# Computed mutation series on an antibody Fv against an anti-sigma regulatory factor

## Starting design

The target was an anti-sigma regulatory factor from Bacillota, possibly a single domain of the full protein. Anti-sigma factors restrain transcription by binding sigma factors. The binder was an antibody Fv with a heavy and a light variable domain. Every structure and every verdict on binding given here was computed by a model; none was measured.

Target sequence: MKKYYLSFENTPENFSLARLTVSFIANSIGFNIEEVEDIKVSISEALNLQLGISKEVKIVFYSMENRLEIDVIALDPHLDREGESNKFAKIILETLMDEVKIEEGIIKISKTLKD

Starting design: VH: QVQLQQSGAELVKPGASVKLSCKASGYISTGDLIYWVKQRPGQGLEWIGEIYFEYGEANFNEKFKSKATLTVDKSSSTAYMQLSSLTSEDSAVYYCTRMYPKDYWGQGTLVTVSA VL: DIQMTQSPASLSVSVGETVTITCRASENVRRLVAWYQQKQGKSPQLLVYASKYLEDGVPSRFSGSGSGTQYSLKINSLQSEDFGSYYCQHLYEEQGTFGGGTKLEIK

Modelled complex:
Amino acid sequence: MKKYYLSFENTPENFSLARLTVSFIANSIGFNIEEVEDIKVSISEALNLQLGISKEVKIVFYSMENRLEIDVIALDPHLDREGESNKFAKIILETLMDEVKIEEGIIKISKTLKD
Amino acid sequence: QVQLQQSGAELVKPGASVKLSCKASGYISTGDLIYWVKQRPGQGLEWIGEIYFEYGEANFNEKFKSKATLTVDKSSSTAYMQLSSLTSEDSAVYYCTRMYPKDYWGQGTLVTVSA
Amino acid sequence: DIQMTQSPASLSVSVGETVTITCRASENVRRLVAWYQQKQGKSPQLLVYASKYLEDGVPSRFSGSGSGTQYSLKINSLQSEDFGSYYCQHLYEEQGTFGGGTKLEIK
Repeated sequence: MKKYYLSFENTPENFSLARLTVSFIANSIGFNIEEVEDIKVSISEALNLQLGISKEVKIVFYSMENRLEIDVIALDPHLDREGESNKFAKIILETLMDEVKIEEGIIKISKTLKD
Repeated sequence: QVQLQQSGAELVKPGASVKLSCKASGYISTGDLIYWVKQRPGQGLEWIGEIYFEYGEANFNEKFKSKATLTVDKSSSTAYMQLSSLTSEDSAVYYCTRMYPKDYWGQGTLVTVSA
Repeated sequence: DIQMTQSPASLSVSVGETVTITCRASENVRRLVAWYQQKQGKSPQLLVYASKYLEDGVPSRFSGSGSGTQYSLKINSLQSEDFGSYYCQHLYEEQGTFGGGTKLEIK
């Protein structure tokens, strides 16, 4: 298992850094073009959910032989969302990824290669 | 509840520019996008682009990259779209919208390009 | 870019009938399809998102379905307020594309 760490100020202009990084990692695991695109969309959505929660985000990538796990972590969280439902974001992530867990200050997503 | 109030109808000459406004009232989340949509008379909807209300980062339909410029003034809670080098093809109703978590559309701004 | 081909372009139907409108995507859009209603002279309104979920306040006679490249909006027991235009849109990737629309008219 390989781990990769990425930290940056969470603004939309910085999402491409995460997308490039996860594209490299997902390709190295063996995900196909469509799966890589789904993972890239998903990491952007996870980062979008963390906008306004903290200024900085840390992403931990767990690269395994046939699986990618990603933790998107708000590095100094405080809530700026009042009563808002995250139903769209959760549905988008669950549509594109195999496992999704949204907790306070952390979003965990994963995808496994299909045999 | 979010409401989107758009600027009034425009009658402009070919080759001119026009700047349309979309004022948001009510709560806007940090990660919210304002979308812009074109509808020619008797025709369907075309996506022009989107802008993060808080960050001012914009993405465009390739067809409109040289036609439209998107900006935001956070202090007045107003998004803007400037259309340049107007032709008769630009005569349309232009909508702004916020689609997540709930669908809110502006009332539309009619732009008429006439010699 | 991904194209959305919507059919039919128009329908003439009576109150109480059941209507199905379809959209075909040129590529797999992962069920990230939205449906809108637009009444004449009004802004569009979201009906369905993520292929099958109804927006709050939309009557249960509306339903969406589909996966991959094929998507449908069904209106059971059409009411007089349901006449107007309907559009699909994919929301996969950063650039969404609308279908050409379906005008639903009273017979």

Residues were numbered sequentially along each chain, not by an antibody scheme.

In the starting model, the heavy chain covered a target patch around Thr11, Pro12, Asn48 and Leu51. Heavy Tyr52 packed on Pro12 and Leu51 and hydrogen-bonded to Asn48, while heavy Tyr55 packed on Thr11, Pro12 and Leu51. Heavy Thr30 packed on Leu51 and Gly52. The light chain covered the helices: light Arg30 formed a salt bridge with target Asp38, light Tyr92 hydrogen-bonded to the same residue and packed on Val41 and Leu96, and light Leu32, Tyr49 and Tyr53 packed on Ile92, Phe88 and Ile91. Three binder acids sat near target acids: heavy Asp32 by Glu84, heavy Glu57 by Glu13, and light Glu93 by Glu37.

## Heavy Y27S, heavy Y55V and light Y53F

This triple mutant was predicted to bind much worse, and the working design was kept. Heavy Tyr27 had only grazed Asp80, Arg81, Glu82 and Glu84, but heavy Tyr55 packed on Thr11, Pro12 and Leu51, and light Tyr53 on Ile91. The mutant's placement was too uncertain to read new contacts. Loss of the aromatic ring at heavy 55 may have contributed, though the three mutations were not separated.

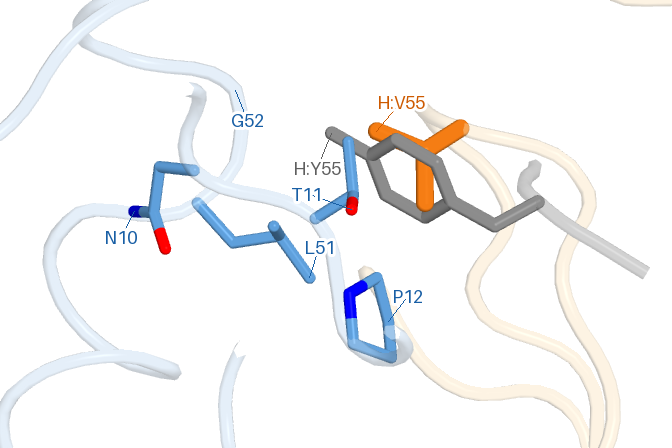
Close-up of heavy Y55V, with the old side chain gray, the new one orange, and target residues Asn10, Thr11, Pro12, Leu51 and Gly52 blue. Throughout, dashed lines are the polar contacts of just the one model drawn; only those that persist from model to model count as bonds in the text.

## Light S51A

The predicted effect of this single mutation was neutral, so the working design did not change. Light Ser51, in CDR-L2, had no lasting contact with the target, and neither did the alanine. Removing a small hydroxyl that met nothing would be expected to matter little.

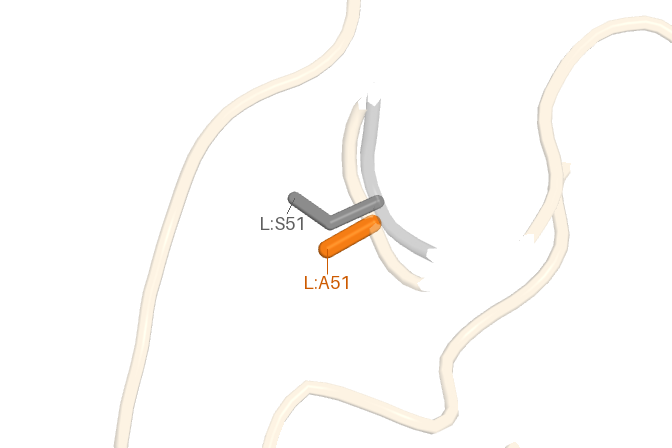
Close-up of light S51A; no target residue is close enough to be drawn.

## Heavy D32I and light Y92W

Computed binding went down sharply for this double mutant, which was not carried forward. Heavy Asp32 had sat near target Glu84, a like-charge pairing that isoleucine would remove. Light Tyr92 had hydrogen-bonded to Asp38 and packed on Val41 and Leu96. No reliable pose showed what replaced these contacts. Tryptophan is bulkier than tyrosine and lacks its hydroxyl, which may have suited this site poorly, but the pair leaves the cause open.

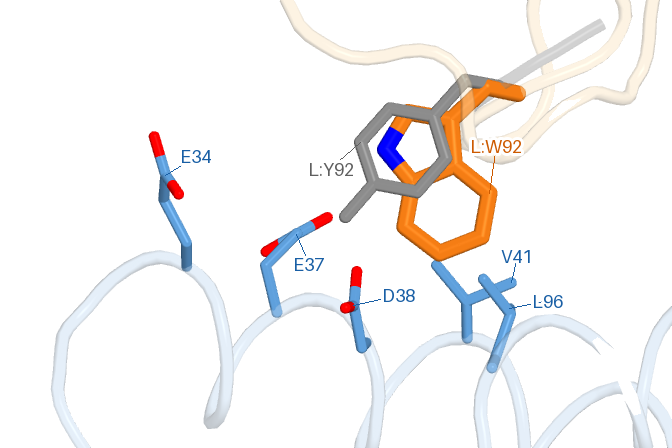
Close-up of light Y92W, laid onto the earlier design's pose, with target residues Glu34, Glu37, Asp38, Val41 and Leu96.

## Heavy Y55K, light Y49W and light Y92L

The mutant underperformed the working design in silico by a wide margin and was dropped. It altered three tyrosines that touched the target: heavy Tyr55 on Thr11, Pro12 and Leu51, light Tyr49 on Phe88, and light Tyr92 on Asp38, Val41 and Leu96. The new contacts could not be modelled with confidence. Leucine cannot hydrogen-bond to Asp38 through its side chain, and lysine has no aromatic ring, so either change could plausibly have hurt.

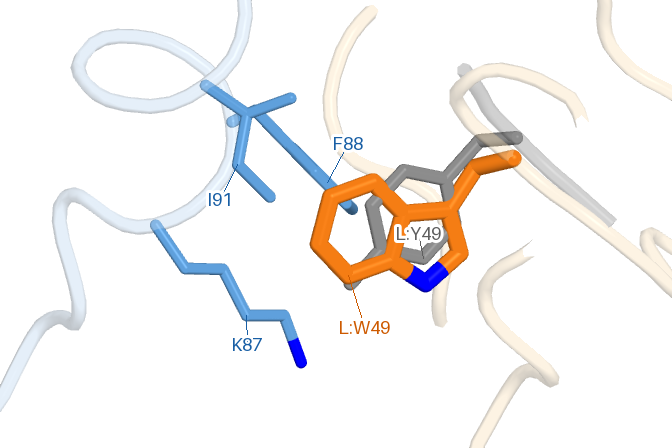
Close-up of light Y49W, laid onto the earlier design's pose, with target residues Lys87, Phe88 and Ile91.

## Heavy S29D, heavy Y52Q and heavy P101W

These three mutations together were predicted to be deleterious, and the working design stood. Heavy Ser29 had brushed Glu84, and heavy Pro101 had packed on that same acid. Heavy Tyr52 had packed on Pro12 and Leu51 while hydrogen-bonding to Asn48. The model gave no dependable view of the altered interface. One possible factor was S29D, which put a negative charge near negative Glu84; another was the loss of the ring at 52.

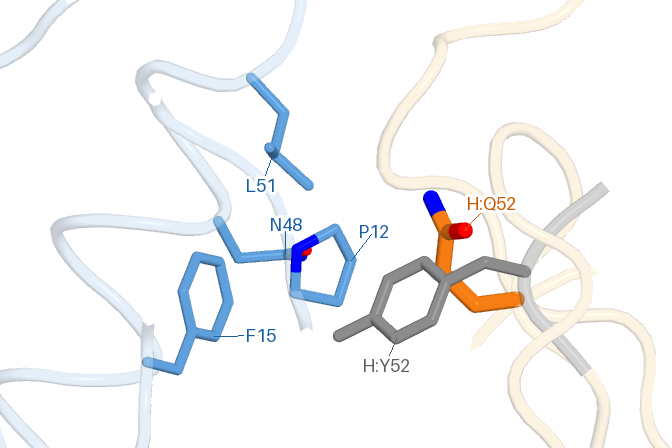
Close-up of heavy Y52Q, with target residues Pro12, Phe15, Asn48 and Leu51.

## Heavy Y27I, heavy Y52N and heavy P101G

For this mutant the predicted effect was strongly negative, and it was set aside. Heavy Tyr27 had made only slight contact with Asp80, Arg81, Glu82 and Glu84, whereas Tyr52 bridged Pro12, Leu51 and Asn48, and Pro101 lay on Glu84. Again, the new contacts were unresolved. Asparagine is polar but much smaller than tyrosine, so lost packing at 52 may have played a part; the other two mutations could not be excluded.

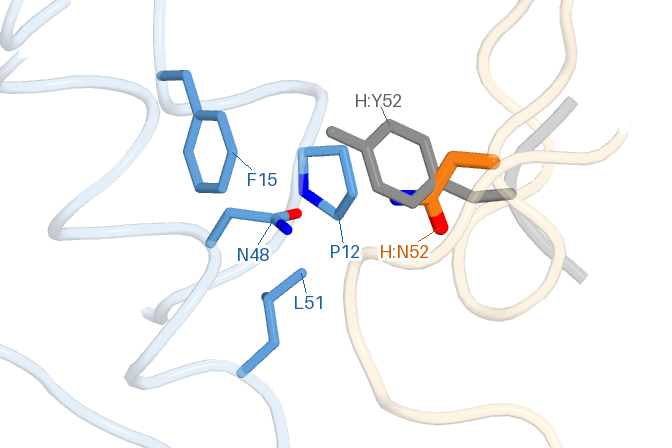
Close-up of heavy Y52N, laid onto the earlier design's pose, with target residues Pro12, Phe15, Asn48 and Leu51.

## Heavy E57T

This single mutation was predicted to be beneficial, and the mutant became the working design. Heavy Glu57, in CDR-H2, had packed on Pro12 and Glu13 with its negative charge close to that of Glu13. Thr57 kept both packing contacts and hydrogen-bonded to Glu13. Relief of the like-charge repulsion probably explains the gain.

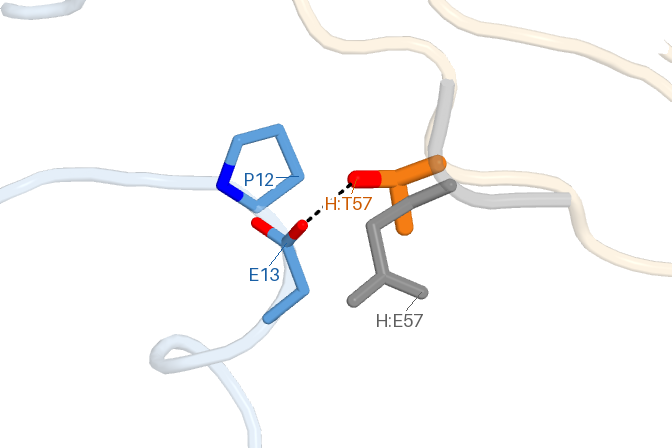
Close-up of heavy E57T, with target residues Pro12 and Glu13.

## Heavy T30I

Computed binding was essentially unchanged, and the working design was retained. Heavy Ile30, in CDR-H1, packed on Leu51 and Gly52 just as Thr30 had. Elsewhere, heavy Pro101 lost its packing on Glu84. The larger hydrophobic side chain apparently found no additional contact to exploit.

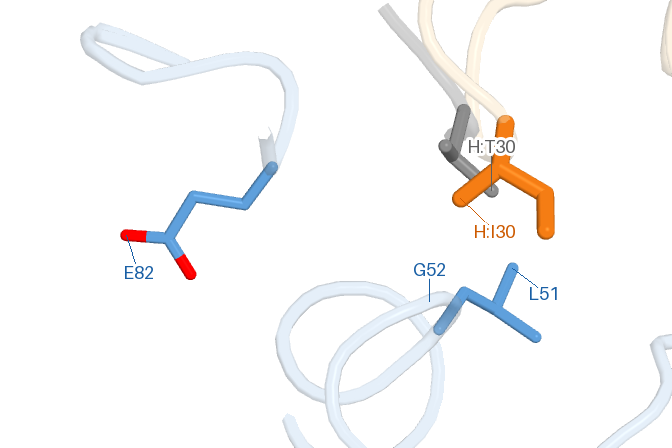
Close-up of heavy T30I, with target residues Leu51, Gly52 and Glu82.

## Light Y92R

The mutant was predicted to bind worse and was not adopted. Light Tyr92 had hydrogen-bonded to Asp38 and packed on Glu37, Val41 and Leu96. Arg92 formed a salt bridge with Asp38 but lost all of that packing, although light Leu32 gained contact with Leu96. Charge pairing with Asp38 alone seemingly did not make up for the tyrosine's broader contact.

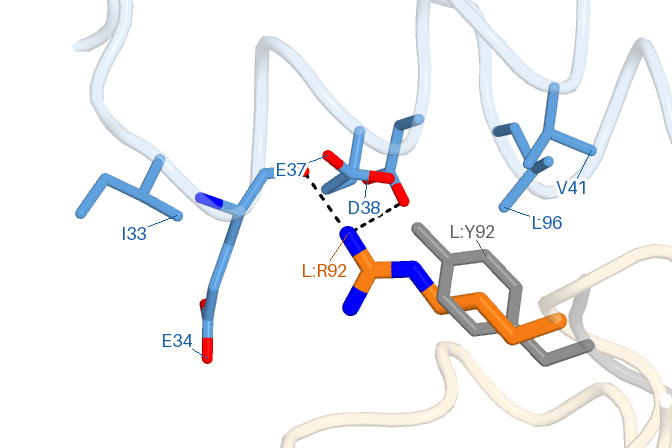
Close-up of light Y92R, with target residues Ile33, Glu34, Glu37, Asp38, Val41 and Leu96.

## Heavy K102H and light E93I

This double mutant outperformed its parent in silico and became the working design. Heavy residue 102 had no lasting target contact before or after the change. Light Glu93 had packed on Glu37 while placing a like charge beside it; Ile93 only grazed Glu37 and Val41. Light Leu32 also gained packing on Thr95. Removing the negative charge near Glu37 is a likely contributor, but the two mutations were never tested apart.

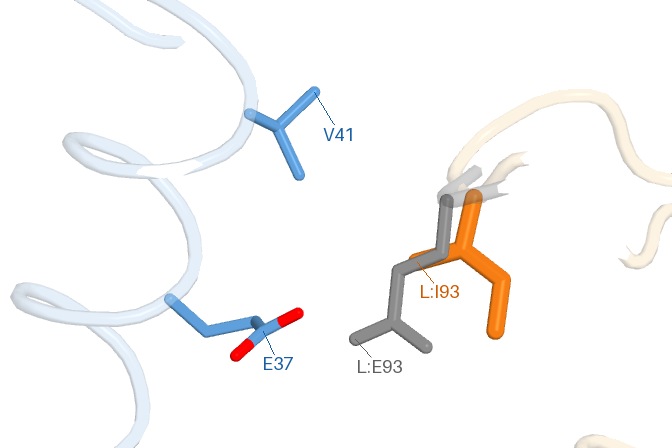
Close-up of light E93I, with target residues Glu37 and Val41.

## Heavy Y100N, light Y49D and light L91H

The combination was predicted to be strongly deleterious, leaving the working design in place. Heavy Tyr100 had lightly touched Phe88; Asn100 packed on Asn86 instead. Light Tyr49 had hydrogen-bonded to Lys87 and packed on Phe88 and Ile91, but Asp49 kept only Phe88. Light Leu91 had packed on Phe88, and His91 held no steady contact. Heavy Thr57 and light Tyr92 also lost contacts with Glu13 and Glu37. A shrinking hydrophobic contact around Phe88 fits the result, without singling out one mutation.

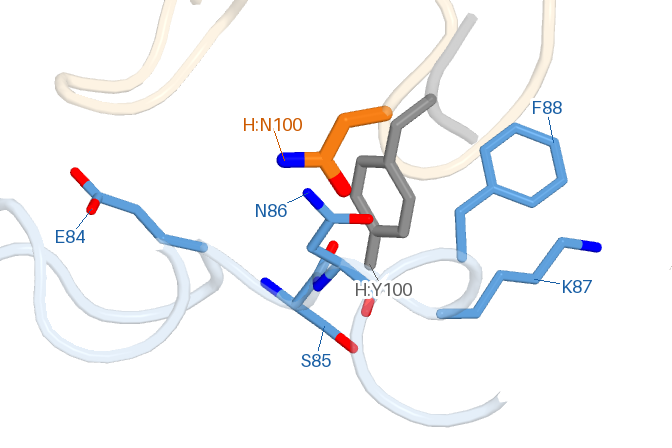
Close-up of heavy Y100N, with target residues Glu84, Ser85, Asn86, Lys87 and Phe88.

## Heavy Y55R and light L91F

Predicted binding fell heavily, and this mutant was discarded. Heavy Arg55 formed a salt bridge with target Glu9 and still packed on Thr11, but the tyrosine's contacts with Pro12 and Leu51 were gone. Light Phe91 packed on Ile92 in place of Phe88. Heavy Thr30 lost Leu51 and Gly52, and heavy Tyr52 lost its hydrogen bond to Asn48. A new charge pair apparently did not offset the lost packing, though the light-chain mutation may have contributed.

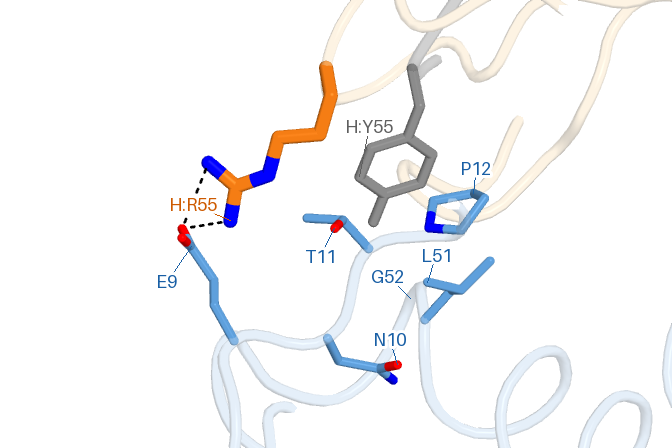
Close-up of heavy Y55R, with target residues Glu9, Asn10, Thr11, Pro12, Leu51 and Gly52.

## Heavy M99V, heavy Y100L and light A50W

Together these mutations were predicted to worsen binding, and none was kept. Heavy Met99 had packed on Phe88 and heavy Tyr100 had lightly touched it; neither Val99 nor Leu100 held a steady contact. Light Trp50 did pack on Ile91 and Ile92, where Ala50 had made only slight contact with Phe88 and Ile91, but light Leu32 lost Thr95. The shorter valine may have reached Phe88 less well than methionine.

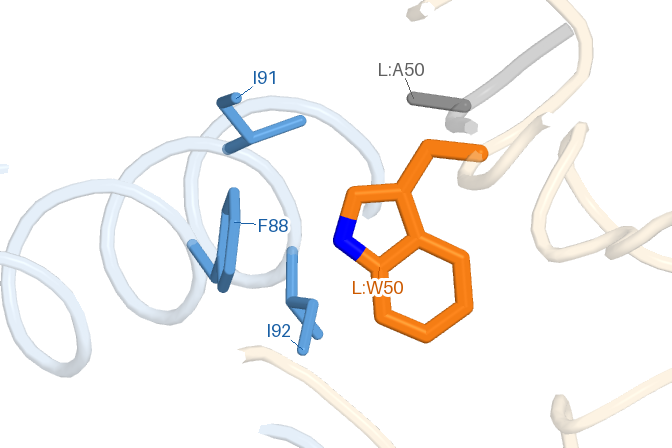
Close-up of light A50W, with target residues Phe88, Ile91 and Ile92.

## Heavy Y55M

Tested alone, this mutation was predicted to be highly deleterious, so the working design remained. Met55 kept packing on Thr11 and Pro12 but lost Leu51. Nearby, heavy Tyr52 lost its hydrogen bond to Asn48, and heavy Thr57 lost its packing on Pro12. Methionine is hydrophobic and fairly long, so the result suggests that the aromatic ring itself mattered here.

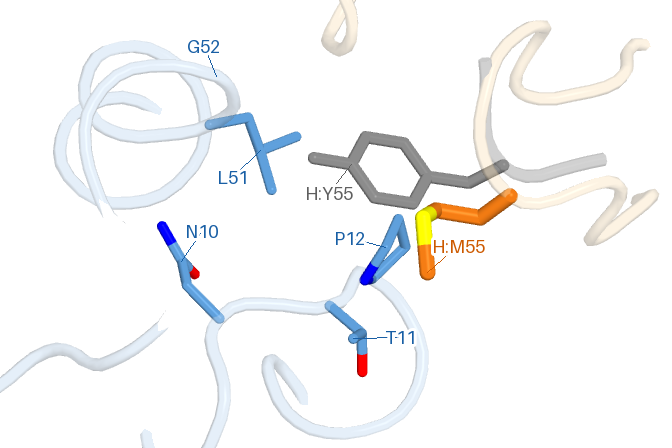
Close-up of heavy Y55M, with target residues Asn10, Thr11, Pro12, Leu51 and Gly52.

## Light R30L

Computed binding dropped steeply with this single mutation, and the working design was unchanged. Light Arg30, in CDR-L1, had formed a salt bridge with Asp38 and packed on Leu96. The leucine's contacts could not be placed with confidence. Leucine carries no charge to pair with Asp38, which is the likeliest reason for the loss.

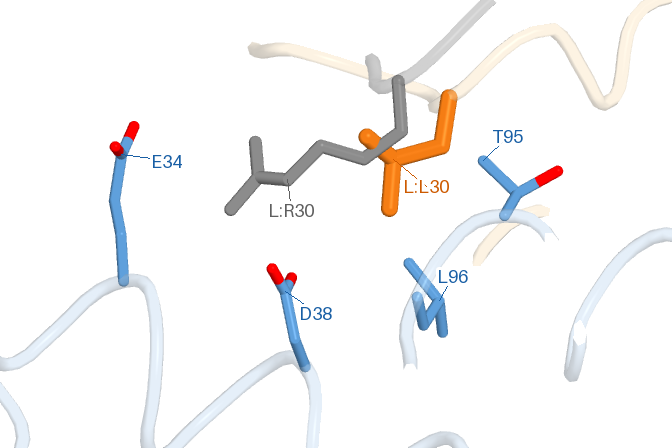
Close-up of light R30L, with target residues Glu34, Asp38, Thr95 and Leu96.

## Heavy T30A, light Y49H and light L91Y

This triple mutant was predicted to bind better and became the working design. Heavy Ala30 still packed on Leu51 but lost Gly52. Light His49 kept Phe88 while losing Ile91 and the hydrogen bond to Lys87. Light Tyr91 packed on Ile92 rather than Phe88, and heavy Asp103 gained packing on Phe88. The listed contacts do not clearly explain the improvement, and no single mutation can be credited.

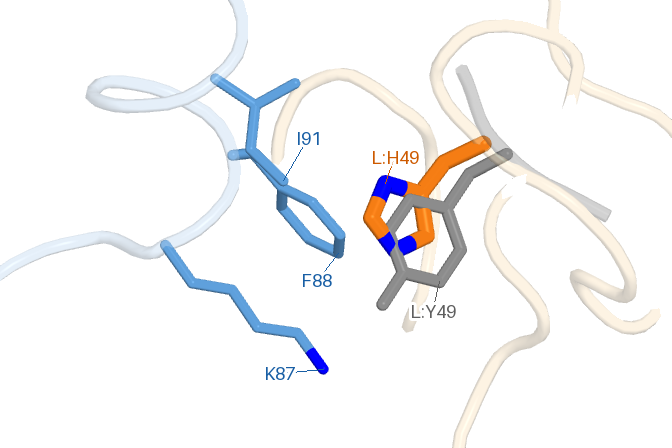
Close-up of light Y49H, with target residues Lys87, Phe88 and Ile91.

## Final design

The last mutant was the overall best, predicted to bind far better than the starting design. It combined heavy T30A, E57T and K102H with light Y49H, L91Y and E93I.

Final design: VH: QVQLQQSGAELVKPGASVKLSCKASGYISAGDLIYWVKQRPGQGLEWIGEIYFEYGTANFNEKFKSKATLTVDKSSSTAYMQLSSLTSEDSAVYYCTRMYPHDYWGQGTLVTVSA VL: DIQMTQSPASLSVSVGETVTITCRASENVRRLVAWYQQKQGKSPQLLVHASKYLEDGVPSRFSGSGSGTQYSLKINSLQSEDFGSYYCQHYYIEQGTFGGGTKLEIK

Its modelled interface was confident. Heavy Tyr52 and Tyr55 still covered Pro12 and Leu51, and the backbone of heavy Gly31 hydrogen-bonded to Asn48. Light Arg30 kept its salt bridge with Asp38, and light Glu55 paired with Lys87.

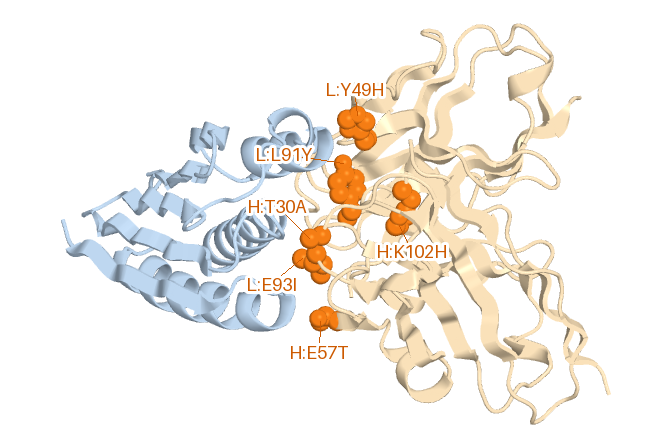
The whole final complex, with the target pale blue, the binder pale orange, and the side chains that differ from the start shown as orange spheres.

## What this target wants from a binder

The predictions favored an aromatic side chain at heavy 55, against Thr11, Pro12 and Leu51. Valine, lysine, arginine and methionine all accompanied large predicted losses there, and methionine did so alone. Tyrosine at heavy 52 also appeared worth keeping, although its replacements were tested only in combinations.

On the light chain, position 30 called for a positive charge facing Asp38. Position 92 favored tyrosine, which joined a hydrogen bond to packing; arginine alone was predicted to be worse, and tryptophan and leucine failed in company.

Negative side chains were best avoided beside the target's acids. E57T supported this directly, and E93I agreed with it, with K102H as a possible confounder. Removing the charge at heavy 32 did not rescue its double mutant, so the rule has limits.

Around Phe88, Ile91 and Ile92, the predictions favored retaining hydrophobic and aromatic contact, but the best side chains at light 49 and 91 remained uncertain. Heavy 30 tolerated isoleucine, and light 51 tolerated alanine, so neither position seemed to demand its original side chain.